# Substitutions in a nanobody modelled against a Streptomyces Fic toxin

The target is the toxin component of a Fic family toxin-antitoxin system from Streptomyces: MTRYLTPQELLQIAQTLPGDPACLDLGVLDGVCARVQAHYMGRDVYSSDWLKAAAMLESVALHEPLDDKNPFFAWMVAEVFLNTNGHYMHYEPEEALALVMRARHKGARVQELAAQLRAWTTD

The starting nanobody, numbered sequentially rather than by an antibody scheme: QVQLQESGGGLVQAGGSLRLSCAASGRESNFIVYGWYRQAPGKEREFVATILGSLFTQYADSVKGRFTISRDNAKNTVYLQMNSLKPEDTAVYYCAASTTLPFQFDPNFSDDFDYWGQGTQVTVSS

Predicted complex (target, then binder):
């Protein structure tokens, strides 16, 4: 059963970032958490943990809920979500941030982001 | 049962290096944060380093630039690379892990970690 992060847990993750960035829009954090729990016709819209993690990453990267460090926040939210669901990735830090920037600036779709996260997973 | 087991301790001369390993067993642990702590005789346990996920690290001021924490998720192992060792680094080093984010995330409060290894001795001679 998927373990979902709460908006409070997203704030706790943000508190680990250097410089103690402030959250500018708590509603964005609520929306990030709600998006990945969406159902349609009795099925999860995001049918895998990697699709859910990718959707969280994309949402943070696009909406920038913090006043600073949003690319790191986007990555951290996705990785914490995967870790708490038993998935662990192997990657170089620059690759992780490059993926976030693809979501932010290149319009990479959630499915493409999820494929990369899955490819890094060492399960 | 989840177990953490440290290894890699030993005796080393000042200026030398050691790499500590912490192997986690029990694949249902779902650890999201790991830490290294140390305790010298007659002193309180002190924070050394933490890693959240595989990317976000924090270090005690006394070890910044000398120690590096990392994870190898394929081996389910956390490392502490210790360079430029000093006699004051002499202590028992403990690996710690948590499956949850603490309410107040402050690595100096070791009580936030629920899982601990048994420790490995590091001794740095002059």
């Amino acid at each position: 059963m998927t373990r979902y992060l709460t908006p409070q847990e997203l704030l706790q993750i943000a508190q680990t970032l250097p410089g103690d960035p402030a959250c500018l829009d708590l509603g964005v954090l609520d929306g990030v958490c709600a998006r990945v729990q969406a159902h349609y016709m009795g099925r999860d819209v995001y049918s895998s943990d990697w699709l859910k993690a990718a959707a969280m990453l994309e949402s943070v990267a696009l909406h920038e809920p913090l006043d600073d460090k949003n690319p790191f926040f986007a990555w951290m939210v996705a990785e914490v979500f995967l870790n708490t669901n038993g998935h662990y990735m192997h990657y170089e830090p620059e690759e992780a941030l490059a993926l976030v920037m693809r979501a932010r600036h290149k319009g990479a779709r959630v499915q493409e982001l999820a494929a990369q996260l899955r490819a890094w997973t060492t399960d | 049962q989840v177990q953490l087991q440290e290894s890699g301790g030993g005796l080393v001369q000042a200026g030398g290096s050691l790499r500590l390993s912490c192997a986690a067993s029990g694949r249902e642990s779902n650890f999201i944060v790991y830490g290294w702590y140390r305790q010298a005789p007659g002193k309180e346990r002190e924070f050394v380093a933490t890693i959240l996920g595989s990317l976000f690290t924090q270090y005690a001021d006394s070890v910044k630039g000398r120690f590096t924490i990392s994870r190898d998720n394929a081996k389910n192992t956390v490392y502490l690379q210790m360079n430029s060792l000093k006699p004051e680094d002499t202590a028992v080093y403990y690996c710690a892990a948590s499956t949850t984010l603490p309410f107040q995330f402050d690595p100096n409060f070791s009580d936030d970690f629920d899982y601990w290894g048994q420790g490995t001795q590091v001794t740095v001679s002059s």

Every structure and outcome here is a computed prediction, and none has been measured in a laboratory.

## 1. Ser54 to Arg and Leu55 to Gln

Changing Ser54 to Arg and Leu55 to Gln in the binder's CDR2 gives a poorer predicted binder, so the starting sequence remains the working design. Ser54 hydrogen bonds to target Glu79 through both backbone and side chain, and rests against target Tyr91. Leu55 lies against target Trp75, Tyr91 and Pro93.

The variant cannot be placed reliably on the target. Arginine may look like a natural partner for glutamate, but it is probably too long to reproduce serine's close hydrogen bond, while glutamine brings a polar amide to a nonpolar patch. Either substitution could be responsible.

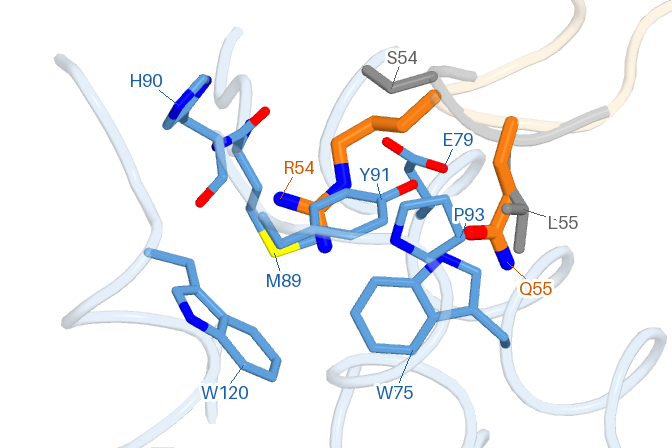
Ser54 to Arg and Leu55 to Gln, overlaid on the earlier pose, with old side chains gray, new ones orange, and target residues including Trp75, Glu79, Tyr91 and Pro93 blue. In every panel, a dashed line is a polar contact in that particular model; the text counts only contacts that most of the models share.

## 2. Gly53 to Leu

With Gly53 to Leu in CDR2, the modelled interaction gets weaker, and glycine stays. Gly53 only grazes Glu79 and Asn83 on a target helix. Such light contact can mean there is space to fill, or that the backbone passes too close to admit a side chain. This result suggests the latter, although leucine's own contacts are uncertain.

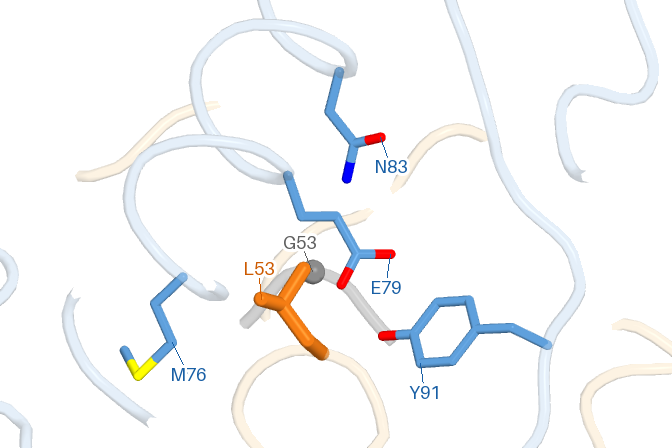
Gly53 to Leu beside target Met76, Glu79, Asn83 and Tyr91.

## 3. Ile32 to Thr and Phe103 to His

The variant pairing Ile32 to Thr in CDR1 with Phe103 to His in CDR3 scores below the working design and is dropped. Ile32 sits against target Asn83 and Thr84, whereas Phe103 hardly reaches target Gln12.

No dependable arrangement emerges for the new complex. Threonine keeps isoleucine's branching but offers less nonpolar surface, which may loosen the packing. Its effect cannot be separated from that of the histidine.

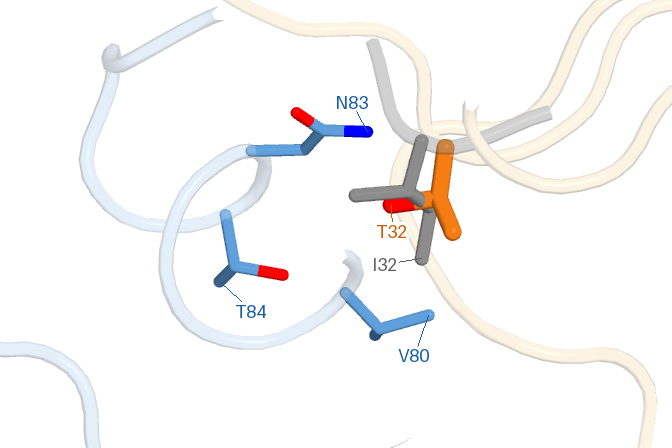
Ile32 to Thr with target Val80, Asn83 and Thr84.

## 4. Gly53 to Tyr

Gly53 to Tyr makes a poorer predicted binder and is not kept. A large aromatic ring now occupies the position where glycine skims target Glu79 and Asn83, and the prediction no longer settles on a binding position. Crowding is a plausible cause. Glycine also allows backbone angles that other residues disfavor, so the shape of CDR2 may suffer.

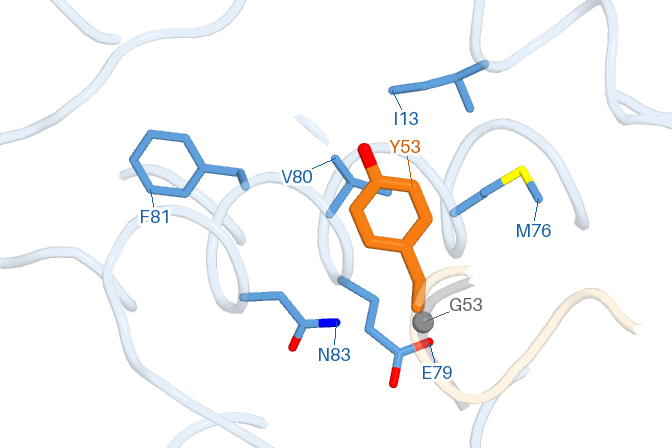
Gly53 to Tyr, overlaid on the earlier pose, near target Met76, Glu79, Val80 and Asn83.

## 5. Gly53 to Gln

The substitution Gly53 to Gln scores below the working design, which keeps its glycine. A flexible amide could in principle hydrogen bond with target Glu79 or Asn83, glycine's neighbors, but there is no trustworthy model showing this. Aliphatic, aromatic and polar replacements have all lost ground, which points to size or backbone geometry more than polarity.

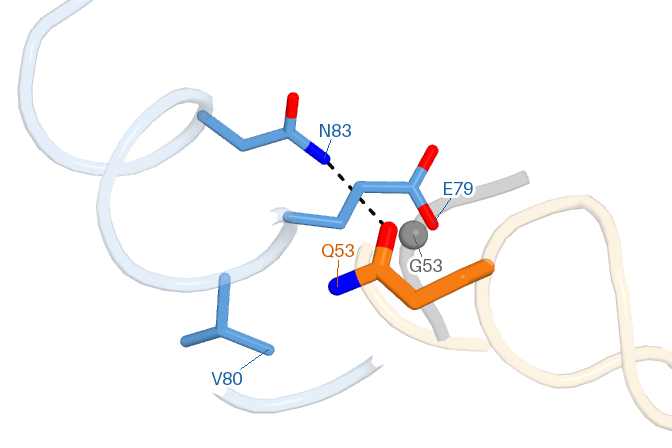
Gln in place of Gly53, with target Glu79, Val80 and Asn83.

## 6. Leu101 to Met

Changing Leu101 to Met in CDR3 weakens the modelled interaction, so leucine is retained. Leu101 lies along a target helix at Glu9 and Ile13, while methionine's placement is unresolved. Both are hydrophobic, but methionine is unbranched and more flexible, and may fit this surface less snugly.

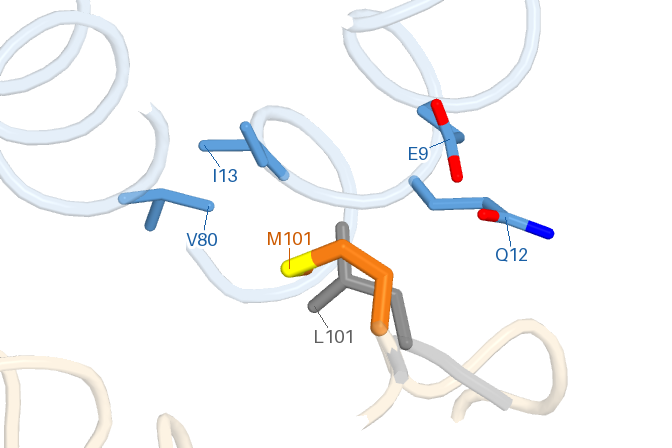
Leu101 to Met among target Glu9, Gln12, Ile13 and Val80.

## 7. Asn30 to Arg

Asn30 to Arg in CDR1 gives a better predicted binder and enters the working design. Asn30 touches target Thr84 and hydrogen bonds to its backbone. Arg30 instead lies against target Asn85 and Gly86, where the helix gives way to a loop.

Arginine's longer reach may let it cover the end of the helix well enough to outweigh the lost hydrogen bond. No salt bridge appears, so the contacts offer no support for an explanation based on charge pairing.

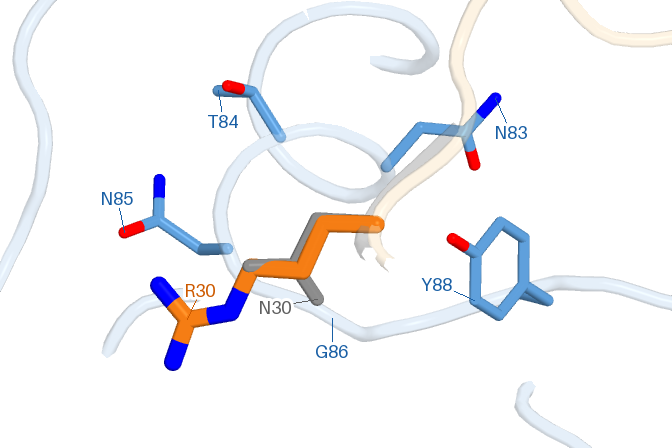
Asn30 to Arg near target Thr84, Asn85, Gly86 and Tyr88.

## 8. Phe56 to Ile

With Phe56 to Ile in CDR2, the modelled interaction gets much stronger, and Ile56 is carried forward alongside Arg30. Before the substitution, Phe56 contacts target Thr16, Leu17, Pro18 and Met76. Ile56 keeps Thr16 and Met76 and exchanges the two loop residues for the helical Phe72.

Next door, binder Leu55 gains target Phe72 and leaves Trp75. In CDR3, Pro102 loses its backbone hydrogen bond to target Gln12, and Phe105 parts from target Thr16. A reasonable inference is that the smaller, branched side chain seats CDR2 better on the target's Phe72 and Met76, and that this fit matters more than the contacts given up.

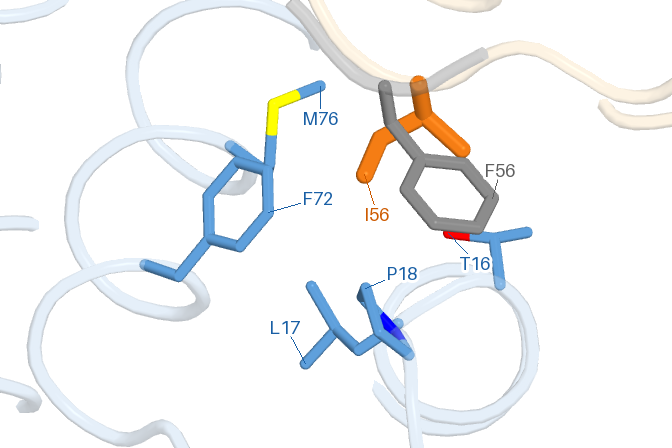
Phe56 to Ile with target Thr16, Leu17, Pro18, Phe72 and Met76.

## 9. Leu55 to Phe

The variant carrying Leu55 to Phe scores far below the working design and is set aside. Leu55 now nestles among target Phe72, Met76, Tyr91 and Pro93. Aromatic neighbors might seem to invite another ring, yet the phenylalanine variant has no well-defined binding position. The hollow probably accommodates leucine's compact branch more readily than a broad, rigid ring.

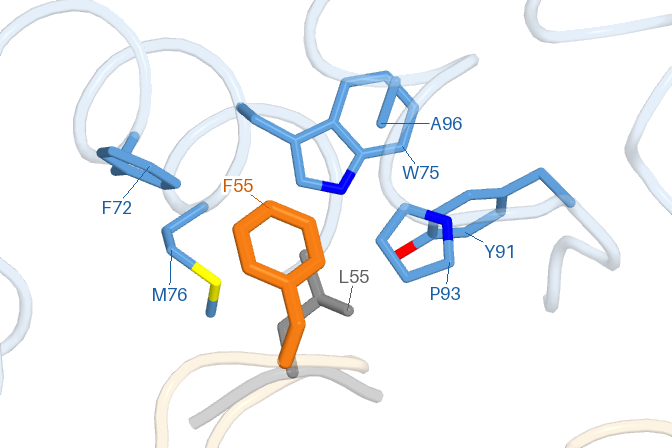
Leu55 to Phe among target Phe72, Trp75, Met76, Tyr91 and Pro93.

## 10. Gly53 to Leu alongside Arg30 and Ile56

Gly53 to Leu, made in the updated working design, yields a much poorer predicted binder and is discarded. Glycine here brushes target Met76, Glu79 and Asn83, and with leucine the docking again becomes uncertain. The substitutions at binder positions 30 and 56 do not appear to have relaxed the constraint on this part of CDR2.

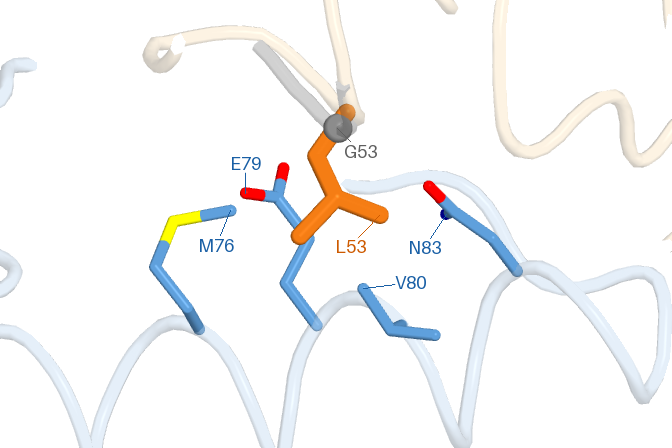
Gly53 to Leu, overlaid on the earlier pose, beside target Met76, Glu79, Val80 and Asn83.

## 11. Ile32 to Phe

After Ile32 to Phe in CDR1, the modelled interaction gets much weaker, so isoleucine stays. Ile32 spans target Val80, Asn83 and Thr84 on one face of a helix. The variant's geometry is too uncertain to read, but a ring may be too bulky for this spot and could hold CDR1 away from the target.

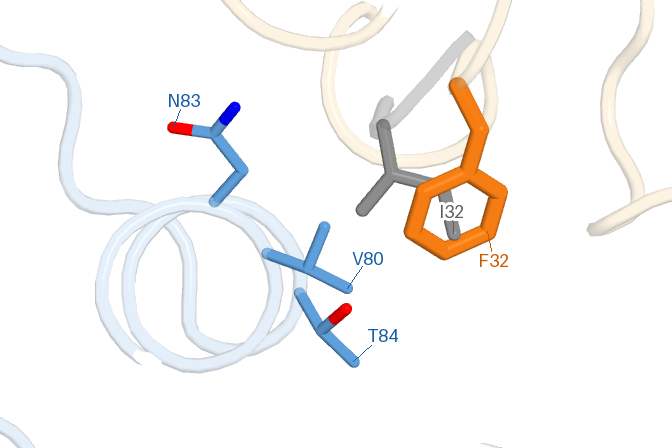
Ile32 to Phe facing target Val80, Asn83 and Thr84.

## 12. Ser29 to Arg and Gln104 to Arg

Together, Ser29 to Arg in CDR1 and Gln104 to Arg in CDR3 score above the working design, and both are adopted. Arg29 makes the same backbone hydrogen bond to target Tyr88 as serine does. Neither glutamine nor arginine at position 104 holds a lasting contact with the target.

Elsewhere, binder Arg30 gains a hydrogen bond to the backbone of target Thr84, and binder Phe105 returns to target Thr16. The new side chains' own contacts do not explain the gain. An indirect adjustment of the loops is possible, and neither substitution can be credited alone.

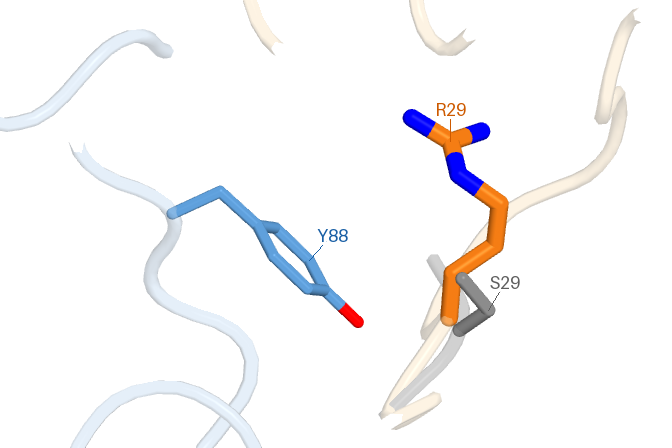
Ser29 to Arg next to target Tyr88.

## 13. Ile32 to Phe and Gly53 to Leu

Combining Ile32 to Phe with Gly53 to Leu produces a much poorer predicted binder, and the working design is unchanged. Phe32 keeps target Val80 but loses isoleucine's contacts with Asn83 and Thr84. Leu53 presses on target Met76 and Glu79, which glycine only skims.

The nanobody also shifts. Its Leu55 picks up target Trp75 and Leu97, and its Arg30 leans on target Tyr88. However, Arg29 loses its backbone hydrogen bond to Tyr88, and Arg30 loses both its packing and its hydrogen bond at target Thr84. The added bulk seems to be accommodated at the expense of CDR1's anchoring.

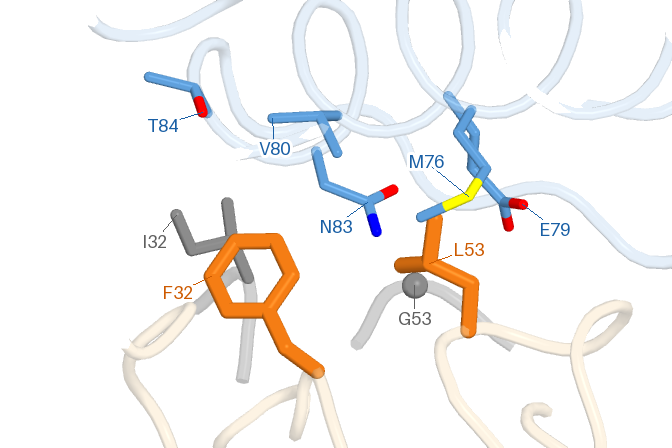
Ile32 to Phe and Gly53 to Leu with target Met76, Glu79, Val80, Asn83 and Thr84.

## 14. Leu52 to Phe and Leu101 to Ile

With Leu52 to Phe in CDR2 and Leu101 to Ile in CDR3, the modelled interaction gets weaker, and neither is kept. Phe52 retains target Thr16, Met76 and Val80 and adds Ile13. Ile101 retains target Glu9, Gln12 and Ile13, adding Val80 and a backbone hydrogen bond to Gln12. Binder Ile56 also reaches target Leu17.

The losses lie elsewhere: binder Arg30, Ile32 and Ser54 separate from target Asn85, Val80 and Tyr91, respectively. New contacts at the substituted positions may therefore disturb the fit around them, though the share due to each substitution is unknown.

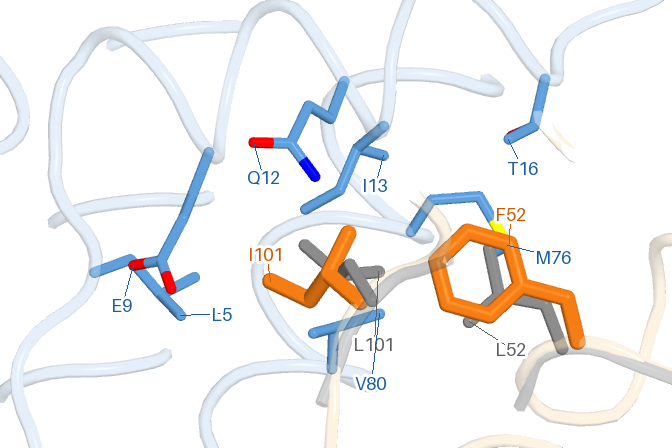
Leu52 to Phe and Leu101 to Ile near target Glu9, Gln12, Ile13, Thr16, Met76 and Val80.

## 15. Leu55 to Phe and Leu101 to Ile

The pairing of Leu55 to Phe with Leu101 to Ile scores far below the working design and is rejected. Leu55 sits among target Phe72, Met76, Tyr91 and Pro93, and Leu101 against target Glu9, Gln12 and Ile13. Neither replacement can be located with confidence. Phe55 alone causes a large drop in variant 9 and could account for this one, while Ile101 is never tested by itself.

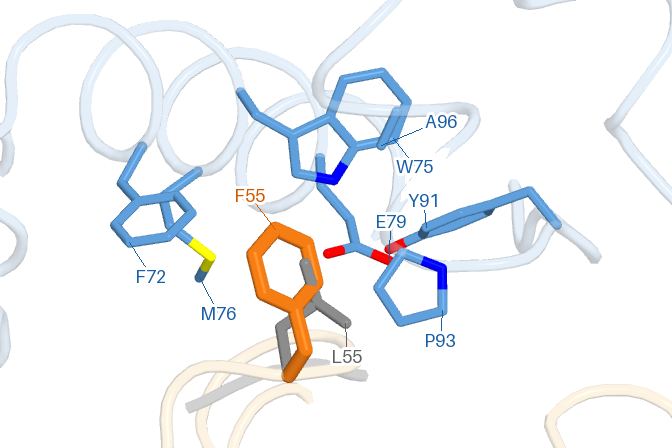
Leu55 to Phe with target Phe72, Trp75, Met76, Glu79, Tyr91 and Pro93.

## The resulting design and what the target favors

The best design overall is variant 12, a much better predicted binder than the start, with a confidently modelled interface. It carries Ser29 to Arg, Asn30 to Arg, Phe56 to Ile and Gln104 to Arg.

Its sequence is: QVQLQESGGGLVQAGGSLRLSCAASGRERRFIVYGWYRQAPGKEREFVATILGSLITQYADSVKGRFTISRDNAKNTVYLQMNSLKPEDTAVYYCAASTTLPFRFDPNFSDDFDYWGQGTQVTVSS

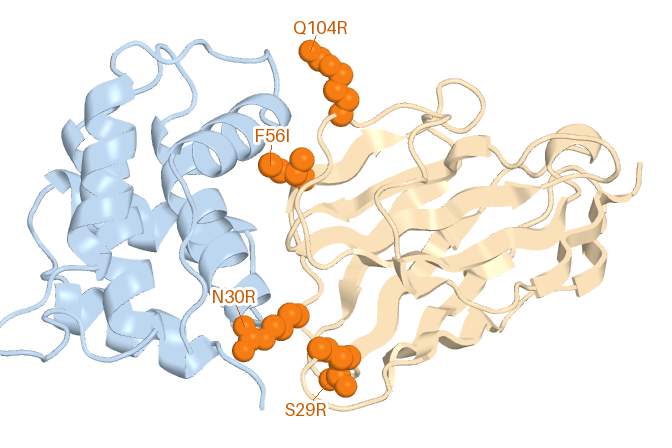
The whole final complex, with the target pale blue, the binder pale orange, and side chains that differ from the start as orange spheres.

The predictions favor medium-sized, branched hydrophobic side chains against this target's helices. In CDR2, Leu52, Leu55 and Ile56 surround target Met76, with the latter two also reaching Phe72, and isoleucine at 56 brings the largest predicted gain. Binder Ile32 covers target Val80, Asn83 and Thr84, while Leu101 and Phe105 meet the target helix running from Glu9 to Thr16.

Polar contacts border this core. Binder Ser54 offers a small hydroxyl side chain to target Glu79, and the backbone of binder residues 29 to 31 hydrogen bonds to target Tyr88. Framework Arg71 and Asn73 also rest on Tyr88, with Asn73 bonding to the backbone of target Met89. Arginine is preferred over asparagine at binder position 30, whereas the arginines at 29 and 104 are supported only as a pair.

The predictions favor keeping glycine at binder position 53 and avoiding phenylalanine at 32, 55 and 56, as well as methionine at 101. The evidence against Thr32, Phe52, Arg54, Gln55, Ile101 and His103 in the binder is less direct, because each appears only in combination. Across the core, a close fit is expected to serve better than added bulk.